# Changing an antibody Fv against the lectin domain of thrombomodulin

The starting design is an antibody Fv set against the C-type lectin domain of human thrombomodulin.

Target sequence: VEHDCFALYPGPATFLNASQICDGLRGHLMTVRSSVAADVISLLLNGDGGVGRRRLWIGLQLPPGCGDPKRLGPLRGFQWVTGDNNTSYSRWARLDLNGAPLCGPLCVAVSAAEATVPSEPIWEEQQCEVKADGFLCEF

Starting design: VH: QVQLVQSGAEVKKPGASVKVSCKAFGYTFTNHFIHWVRQAPGQGLEWVGWINPNSGGTNYAQKFQGRVTMTRDTSISTAYMELSRLRSDDTAVYYCARDSPYDNNFDIWGQGTMVTVSS VL: DIQMTQSPSSVSASVGDRVTIACRASESILDFLNWYQQRPGKAPQLLIYAADKLQSGVPSRFSGSGSGTDFTLTINSLQPEDFATYYCQQDFLGLITFGGGTKLEIK

Predicted starting complex, target first:
Amino acid sequence: VEHDCFALYPGPATFLNASQICDGLRGHLMTVRSSVAADVISLLLNGDGGVGRRRLWIGLQLPPGCGDPKRLGPLRGFQWVTGDNNTSYSRWARLDLNGAPLCGPLCVAVSAAEATVPSEPIWEEQQCEVKADGFLCEF
Amino acid sequence: QVQLVQSGAEVKKPGASVKVSCKAFGYTFTNHFIHWVRQAPGQGLEWVGWINPNSGGTNYAQKFQGRVTMTRDTSISTAYMELSRLRSDDTAVYYCARDSPYDNNFDIWGQGTMVTVSS
Amino acid sequence: DIQMTQSPSSVSASVGDRVTIACRASESILDFLNWYQQRPGKAPQLLIYAADKLQSGVPSRFSGSGSGTDFTLTINSLQPEDFATYYCQQDFLGLITFGGGTKLEIK
């Protein structure tokens, strides 16, 4: 079993720039394959010195096109940048798509509530060209 | 015409606080991060931090943690930087700058606000 | 933290000269480097972004080059308005660091 290293970078970035930066550091945008990975995000957010509400890119994106609304898996047609999409963990902020397909290109950022009790980061779909408040790299 | 217009010069005593404003014109205020950069007399540029005007989220350089607060009022397209417990070495011109849409370069700068801290 | 070192700290030159200013990063920053011009008493203005891309409205006598750790700004055929201070700035990792500046003075 390999142990990955993770880092939070609190600088504004588009998904493309964040991905290029992680690649340049010889890693990639973080894949959140389980609640263990989600706990790492919570630890990094606590250790970052109290930035308020933060949206952070993770390595999950939807290619151009619209998904089939009848084929709703845990990733909702999104793909990890690693290509390893056989995962069951998800924490989508929108719990119900009401049968409407999602149409790409879209990217995913995570955020944590500002509550005093730690919670699992939630996943939000975003336009890939907007800047998030930061990003997460996995090595 | 895209521009950032800052509040006027301030003279403060050590221990006081200062709040500098930065009003945006000619673009959608919430679409661009606002950075604050200061320059002491005869010195180079020093990054202070950024605010995301859409969310109000901030990130400060470590040197300023605990003394700086950045806020905004989206109804008047204005960003603010407040620096507390002023010291004489806080004497500087304080600039606000607009972040470009895709990179972290500063394509539009305010005119600067001179803050002088003296007893 | 990524440290940015500019050289020289000052240079004297004449109108019509070609000037080269260097900027070195303490770690690789790919092409995440920007150049600014600051005239006395004025706010900085963006000249070059992404190491070698000219900002709209900037004269073609300005050019940038480099990647990784070593970057240069070149001004061909200096004009009187080019006498100013020049700063490099990195935007890798989402951290913002400026070089110490290079003052270009008229001879």
């Amino acid at each position: 079993v390999e142990h990955d290293c993770f880092a939070l970078y609190p600088g504004p970035a588009t998904f493309l720039n964040a991905s290029q930066i992680c690649d340049g550091l010889r890693g990639h945008l973080m894949t959140v394959r389980s609640s263990v990975a989600a706990d790492v995000i919570s630890l990094l957010l606590n250790g970052d010195g109290g930035v308020g509400r933060r949206r952070l890119w993770i390595g999950l994106q939807l290619p151009p096109g619209c998904g089939d609304p009848k084929r709703l898996g845990p990733l909702r047609g999104f793909q990890w940048v690693t290509g390893d999409n056989n995962t069951s963990y998800s924490r989508w902020a929108r719990l119900d798509l009401n049968g409407a397909p999602l149409c790409g290109p879209l990217c995913v950022a995570v955020s944590a509530a500002e509550a005093t009790v730690p919670s699992e980061p939630i996943w939000e779909e975003q336009q890939c060209e907007v800047k998030a408040d930061g990003f997460l790299c996995e090595f | 015409q895209v521009q950032l217009v800052q509040s006027g010069a301030e003279v403060k005593k050590p221990g006081a606080s200062v709040k500098v404003s930065c009003k945006a014109f000619g673009y959608t205020f919430t679409n661009h991060f606002i950075h604050w950069v200061r320059q002491a007399p005869g010195q180079g540029l020093e990054w202070v931090g950024w605010i995301n005007p859409n969310s109000g989220g901030t990130n400060y350089a470590q040197k300023f943690q605990g003394r700086v607060t950045m806020t905004r009022d989206t109804s008047i397209s204005t960003a603010y930087m407040e620096l507390s417990r002023l010291r004489s070495d806080d004497t500087a011109v304080y600039y606000c700058a607009r972040d470009s849409p895709y990179d972290n370069n500063f394509d539009i700068w305010g005119q600067g606000t001179m803050v002088t801290v003296s007893s | 933290d990524i440290q940015m070192t500019q050289s020289p700290s000052s240079v004297s030159a004449s109108v019509g000269d070609r000037v080269t200013i260097a900027c070195r990063a303490s770690e690789s920053i790919l092409d995440f480097l920007n150049w600014y011009q600051q005239r006395p008493g004025k706010a900085p203005q963006l000249l070059i972004y992404a190491a070698d891309k000219l900002q709209s409205g900037v004269p073609s006598r300005f050019s940038g080059s480099g990647s990784g750790t070593d970057f240069t700004l070149t001004i061909n055929s200096l004009q009187p308005e080019d006498f100013a201070t020049y700063y490099c700035q990195q935007d890798f990792l989402g951290l913002i660091t400026f070089g110490g500046g290079t003052k270009l003075e008229i001879k």

Every structure and every shift in binding described here comes from prediction, not measurement. Binder residues carry a VH or VL label, and unlabelled residues belong to the target. Numbering runs sequentially along each chain and follows no antibody scheme.

VH lies mostly across the target's loops. VH Phe33 and VH Trp50 rest against Pro12 and Asp133, and VH Asn52 hydrogen-bonds to Asp133. CDR-H3 reaches Asn17 and holds Lys131 through backbone hydrogen bonds and a salt bridge from VH Asp99. VL covers the neighbouring helix, with VL Phe32 on Asn17 and Ile21, VL Phe92 on Ile21 and Leu25, and VL Leu30 on Gly24.

Each mutant is built on the best design so far, the incumbent, and compared with it.

## Mutant 1

Binding by the variant with VL Phe32 to Gln and VL Leu93 to Phe is predicted to trail that of the starting design.

In CDR-L1, glutamine gives up the ring's contacts with Asn17 and Ile21. In CDR-L3, the new phenylalanine keeps Tyr9 and adds Leu25. Further away, VH Tyr102 loses its backbone hydrogen bond to Asn17. Uncovering the helix may cost more than the added contact repays, though the pair does not separate these effects.

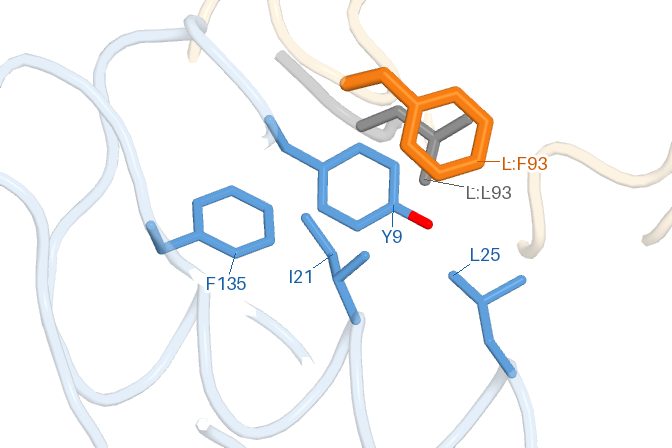
VL Leu93 to Phe beside Tyr9, Ile21 and Leu25, with the old side chain gray, the new one orange and target residues blue. Each close-up shows one of several predicted models, with close polar atoms joined by dashes; the description keeps to bonds found in a majority of the models.

## Mutant 2

Under VH Trp50 to Tyr and VL Gly94 to Tyr, predicted affinity holds steady.

VH Tyr50, in CDR-H2, still lies on Pro12 but leaves Asp133, and its hydrogen bond moves from the backbone of Pro10 to that of Gly11. VL Tyr94 covers Pro10 and Gly11, while VH Asn59 comes off Pro10. This looks like an even trade, and neither change is kept.

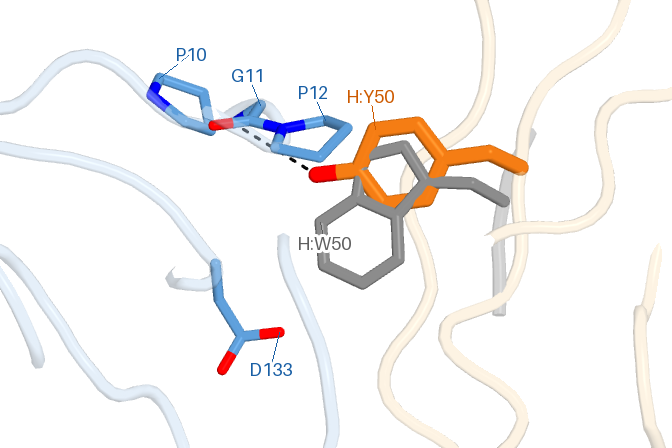
VH Trp50 to Tyr with Pro10, Gly11, Pro12 and Asp133.

## Mutant 3

If VH Asn59 to Val and VH Ser100 to Arg are engineered in, the target is expected to find the Fv a looser partner.

Valine only grazes Pro10, where asparagine sat snugly, and nearby VH Trp50 loses both its Pro10 hydrogen bond and its Asp133 contact. In CDR-H3, arginine preserves the backbone bond to Lys131 but brings positive charge toward that lysine. Either disturbance could be responsible.

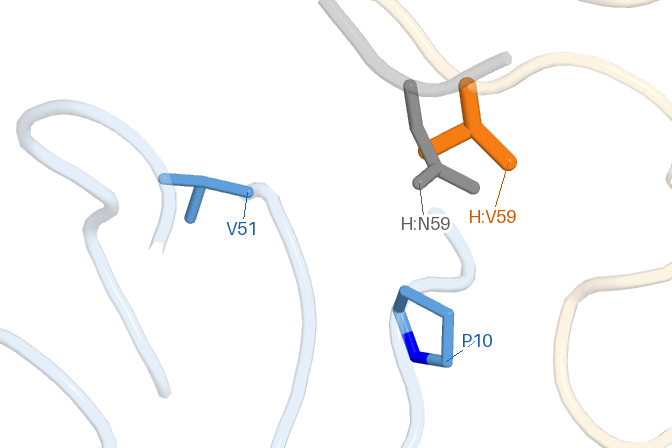
VH Asn59 to Val near Pro10 and Val51.

## Mutant 4

This mutant combines VH Gly57 to Asn, VH Ser100 to Ala, VH Tyr102 to Thr and VL Leu93 to Ile. Against the incumbent, the computed verdict is slightly better.

Glycine hardly reached Arg53, whereas VH Asn57, whose amide can both donate and accept, hydrogen-bonds to the Arg53 backbone and to Asp133. VH Ala100 and VH Thr102 retain their backbone bonds, although threonine forgoes the ring's contacts with Thr14 and Glu129. VL Ile93 stays on Tyr9. The new CDR-H2 bonds are a plausible but unproven source of the gain. All four changes pass into the new incumbent.

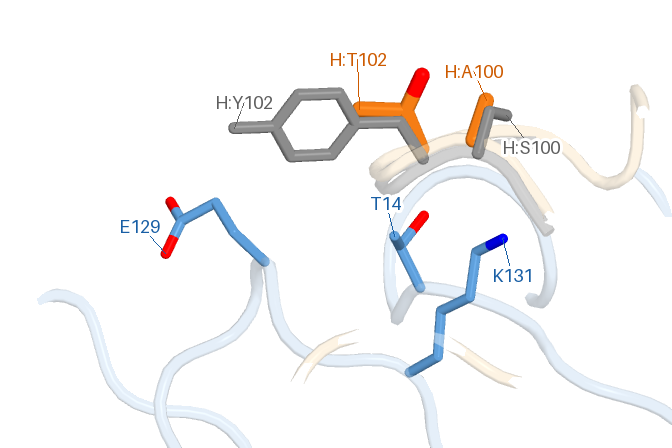
VH Tyr102 to Thr and VH Ser100 to Ala with Thr14, Glu129 and Lys131.

## Mutant 5

If VH Trp50 to Ser and VL Phe92 to Val are made, binding is predicted to be poorer.

Both domains give up a ring. Serine cannot reach Pro12 or Asp133, and valine holds Ile21 but misses Leu25. New contacts from VH Asn57 to Arg53 and from VH Asn59 to Arg54 apparently fail to replace the lost surface.

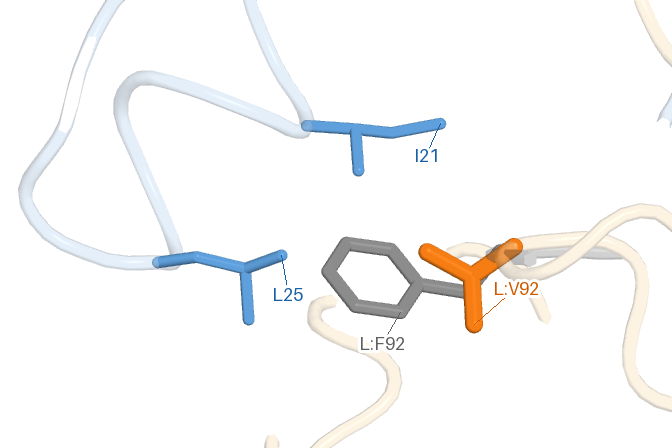
VL Phe92 to Val beside Ile21 and Leu25.

## Mutant 6

By the model's reckoning, the variant with VH Asn57 to Asp, VH Thr102 to Tyr, VL Gly94 to Asp and VL Ile96 to Val is probably a weaker binder than the incumbent.

VH Asp57 exchanges the amide's hydrogen bonds for a salt bridge with Arg54, while sitting close to the like charge of Asp133. The restored tyrosine regains Glu129, and VH Asn104 slips off Pro12. Neither new VL residue makes lasting contact. No single culprit emerges.

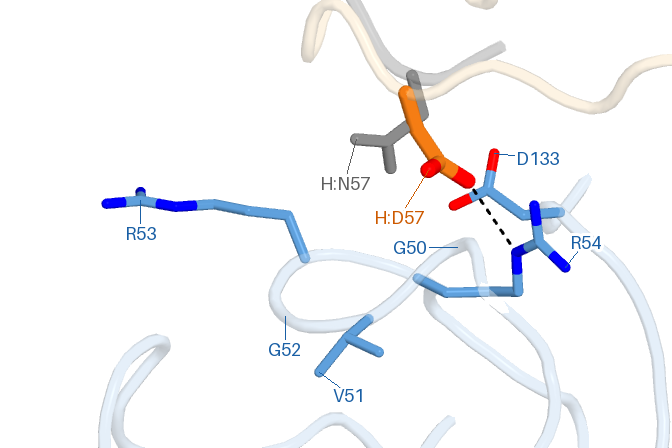
VH Asn57 to Asp with Asp133 and the stretch from Gly50 to Arg54.

## Mutant 7

Modelled binding with VH Phe33 to Ile and VH Trp50 to Gln resembles that of the incumbent.

Both replacements stay against Pro12 but leave Asp133, and VH Ile33 in CDR-H1 also leaves Lys131. VH Ser55 takes over a hydrogen bond to Asp133 as VH Asn57 turns toward Val51 and Arg54. Rings seem dispensable here, perhaps because Pro12 remains covered. The incumbent stays.

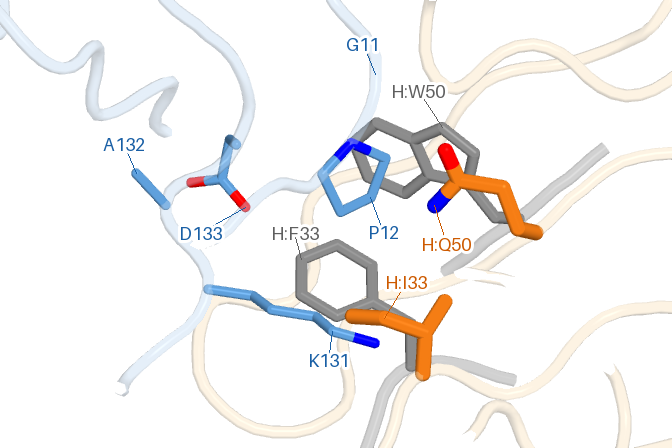
VH Phe33 to Ile and VH Trp50 to Gln around Pro12, Lys131 and Asp133.

## Mutant 8

Under VH Phe33 to Tyr and VH Thr102 to Trp, computed affinity stays about level.

Tyrosine keeps the old ring's contacts and adds hydrogen bonds to Asp133 and the backbone of Ala132 and Asp133. Tryptophan spreads over Leu16 and Asn17, bonding to the latter. The richer contacts do not explain the flat result, although polar groups must shed water to form such bonds, which can cancel the benefit. Neither change is kept.

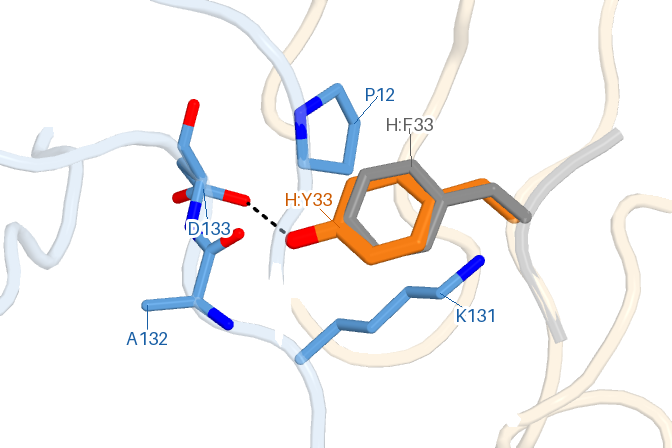
VH Phe33 to Tyr with Pro12, Lys131, Ala132 and Asp133.

## Mutant 9

With VH Asn59 to Ile and VH Asp103 to Gln built in, the Fv is predicted to be a looser partner.

Isoleucine settles against Pro10 and Gly50, improving on the asparagine's glancing contact. Glutamine keeps the backbone bond to Lys131 but loses the aspartate's hydrogen bond to Asn17, and VH Phe33 and VH Asp99 fit less closely around Lys131. Removing an acid near that lysine may be the cost, but the isoleucine cannot be cleared.

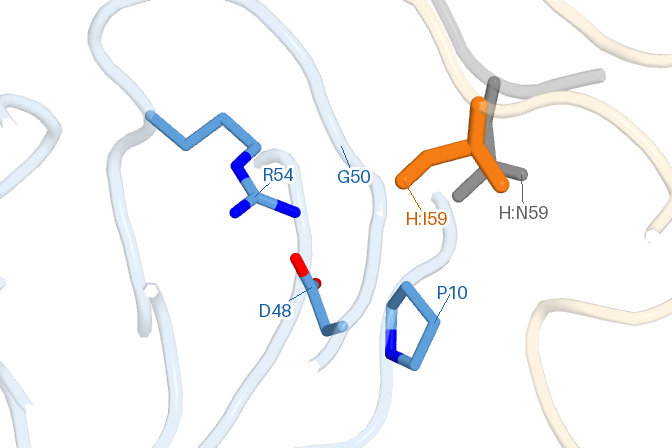
VH Asn59 to Ile among Pro10, Asp48, Gly50 and Arg54.

## Mutant 10

VH Asn57 to Asp is now tried alone. Against the incumbent, the prediction reads equivalent.

The amide's hydrogen bonds again give way to a salt bridge with Arg54 and a close approach to Asp133. Attraction and repulsion plausibly cancel, so this change alone is unlikely to account for mutant 6. The incumbent keeps its asparagine.

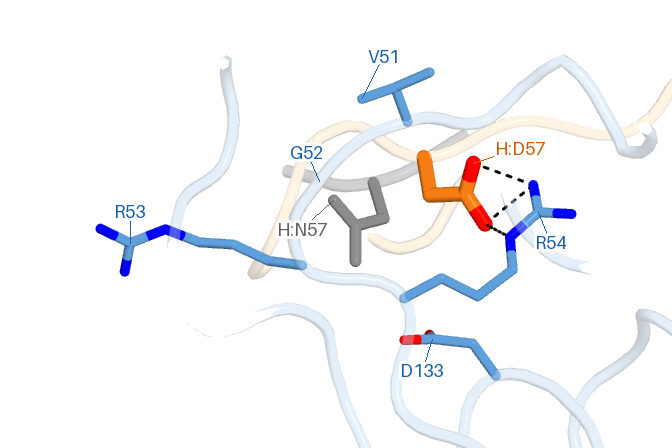
VH Asn57 to Asp beside Arg53, Arg54 and Asp133.

## Mutant 11

If VH His32 to Gln and VH Pro101 to Glu are made, binding is expected to be slightly better.

VH position 32 has no stable contact before or after. Glutamate, like the proline, only brushes Glu129 and Lys131, and VH Phe33 and VH Asp99 actually lose some contact with that lysine. The contacts do not explain the gain; altered charge or CDR-H3 flexibility might. Both changes join the incumbent.

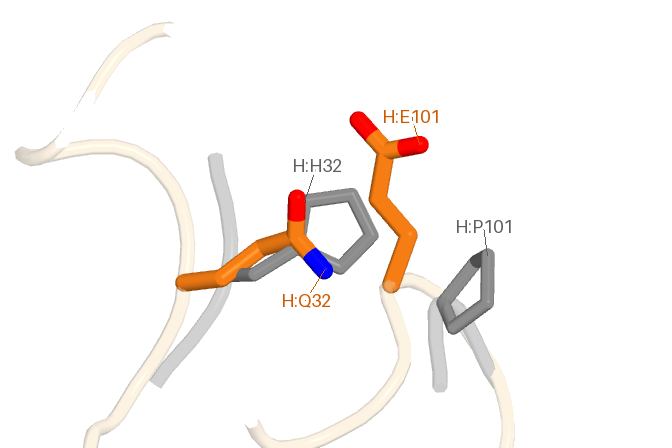
VH Pro101 to Glu and VH His32 to Gln, with no target residue near enough to draw.

## Mutant 12

By the model's reckoning, the VL Leu95 to Asp variant is a stronger binder than the incumbent.

Neither side chain holds onto the target from this CDR-L3 position, so the effect appears indirect. VH Trp50 gains Gly11, and VH Asn57 shifts its hydrogen bond from the Arg53 backbone to Arg54 while nestling against Asp133. Bonds to the backbone of Pro10 and Pro12 disappear. This lone change earns the credit and is carried forward, though its mechanism is unclear.

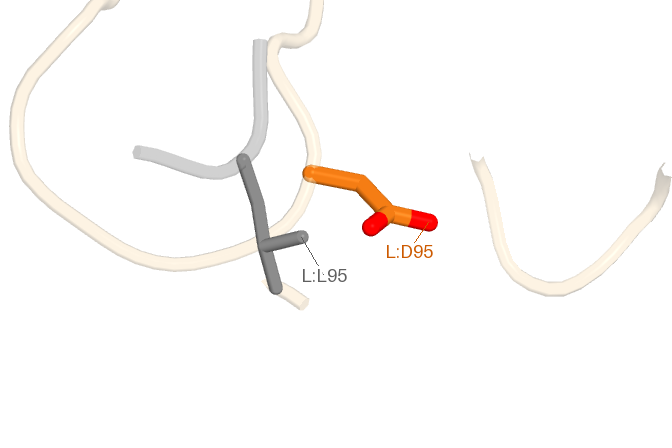
VL Leu95 to Asp, with no target residue within drawing distance.

## Mutant 13

Predicted binding with VH Phe33 to Tyr, VH Ala100 to Asp, VH Glu101 to Gln and VH Asn104 to Asp resembles that of the incumbent.

Tyrosine again bonds to Ala132 and Asp133. VH Asp104 turns faint contacts into a hydrogen bond with Asn17 and a salt bridge with Lys131, while the other two changes leave their contacts as they were. Lys131 already pairs with VH Asp99, so further acids may add little. Nothing is carried forward.

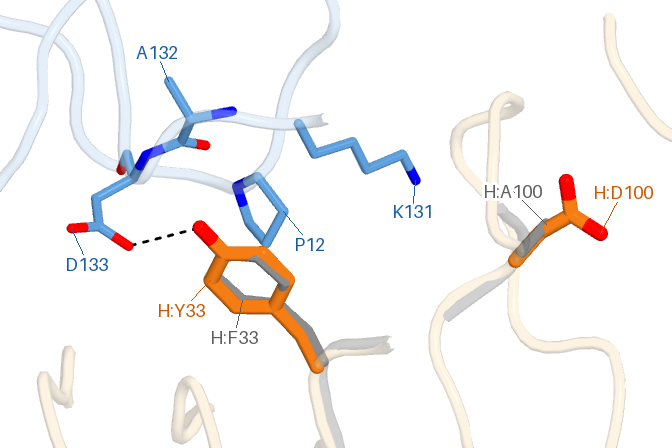
VH Phe33 to Tyr and VH Ala100 to Asp with Pro12, Lys131, Ala132 and Asp133.

## Mutant 14

Under VL Phe32 to Arg, predicted affinity goes down slightly.

Arginine still reaches Ile21, presumably with its long aliphatic stem, but loses Asn17, and CDR-H2 contacts rearrange around Arg53 and Arg54. Together with mutant 1, this suggests that the helix suits a flat, nonpolar ring better than a flexible polar chain.

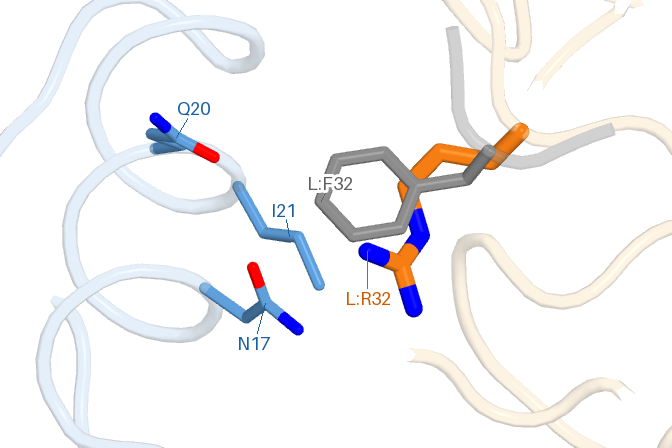
VL Phe32 to Arg beside Asn17, Gln20 and Ile21.

## Mutant 15

If VH Trp50 to Ser, VH Asn59 to Arg, VH Glu101 to Arg and VL Phe32 to Lys are engineered in, the target is predicted to find the Fv a far looser partner.

The original residues covered Pro10 through Pro12, Asp133, Asn17 and Ile21. The mutant cannot be placed reliably on the target, so its contacts are unknown. It removes two rings and adds three basic side chains, any of which might contribute.

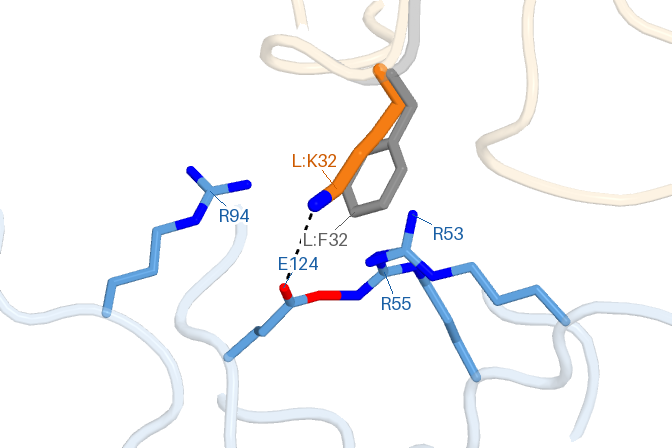
VL Phe32 to Lys, with the old binder overlaid on the new pose, near Arg53, Arg55, Arg94 and Glu124.

## Mutant 16

This mutant pairs VH Ala100 to Glu with VH Asn104 to Ser. Against the incumbent, the computed result is a tie.

Glutamate maintains the bond to Lys131, which uses the binder's backbone and has survived every side chain tried there. Serine, like the asparagine, only skims Asn17 and Lys131. Little moves, and the incumbent stands.

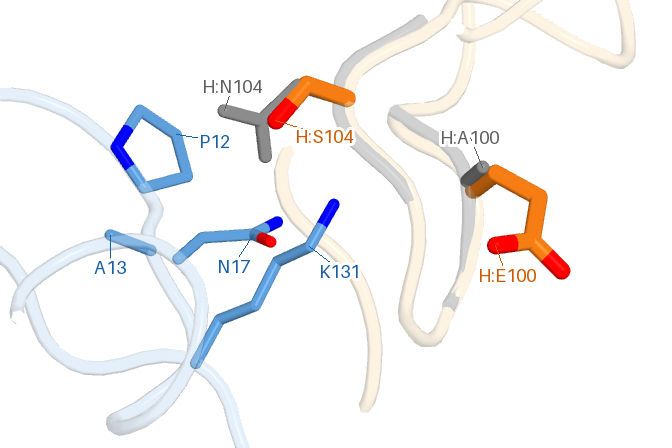
VH Asn104 to Ser and VH Ala100 to Glu with Pro12, Ala13, Asn17 and Lys131.

## Mutant 17

If VH Asn104 to Lys and VL Phe92 to Ile are made, binding is expected to be comparable.

Lysine reaches further than asparagine, bonding to the Pro12 backbone and lying along Asn17 and Ile21. Isoleucine keeps Ile21 but loses Leu25, as valine did in mutant 5. Either the lysine compensates or that contact matters little. Neither change is kept.

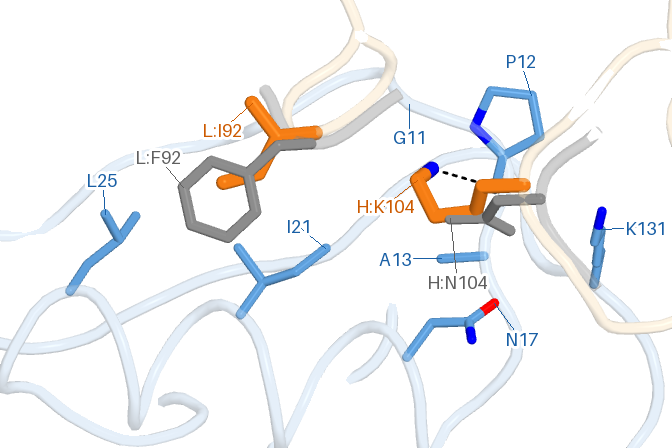
VH Asn104 to Lys and VL Phe92 to Ile with Pro12, Asn17, Ile21 and Leu25.

## The resulting design and what the target wants

The best design is mutant 12, predicted to bind far better than the start. It carries VH His32 to Gln, VH Gly57 to Asn, VH Ser100 to Ala, VH Pro101 to Glu, VH Tyr102 to Thr, VL Leu93 to Ile and VL Leu95 to Asp, and its interface is modelled with confidence.

Final design: VH: QVQLVQSGAEVKKPGASVKVSCKAFGYTFTNQFIHWVRQAPGQGLEWVGWINPNSGNTNYAQKFQGRVTMTRDTSISTAYMELSRLRSDDTAVYYCARDAETDNNFDIWGQGTMVTVSS VL: DIQMTQSPSSVSASVGDRVTIACRASESILDFLNWYQQRPGKAPQLLIYAADKLQSGVPSRFSGSGSGTDFTLTINSLQPEDFATYYCQQDFIGDITFGGGTKLEIK

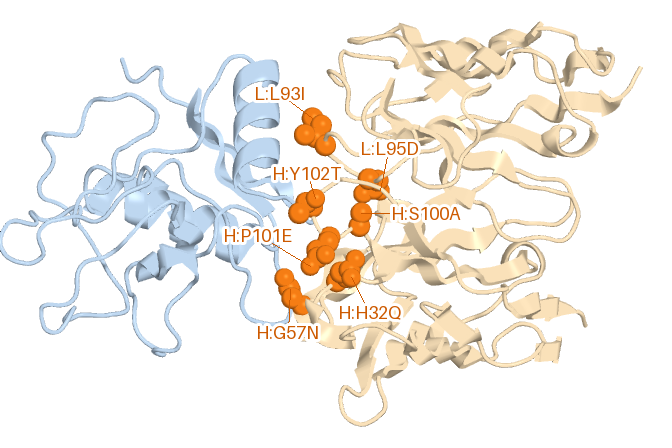
The whole final complex, with the target pale blue, the binder pale orange and side chains that differ from the start as orange spheres.

The predictions favor nonpolar cover on the helix and nearby Tyr9: a ring at VL 32, supported by hydrophobic side chains at VL 30, VL 92 and VL 93. VH 33 and VH 50 should be large enough to cover Pro12, but need not be aromatic.

On the polar side, the modelled interface uses VH Asn52 and VH Asn57 at Asp133, with the latter also reaching Arg54; aspartate does about as well at VH 57. Lys131 is held by VH Asp99 and the CDR-H3 backbone, although VH Asp99, like VH Asn52 and VL Leu30, is never varied. Aspartate is favored over leucine at VL 95 despite making no lasting contact, while extra hydrogen bonds from VH 33, VH 102 or VH 104 bring no evident gain.

The predictions argue against polar or basic replacements for VL Phe32. They also discourage serine at VH 50, replacing VH Asn59 or VH Asp103, and arginine at VH 100 or VH 101, though these warnings rest only on mutants with several changes.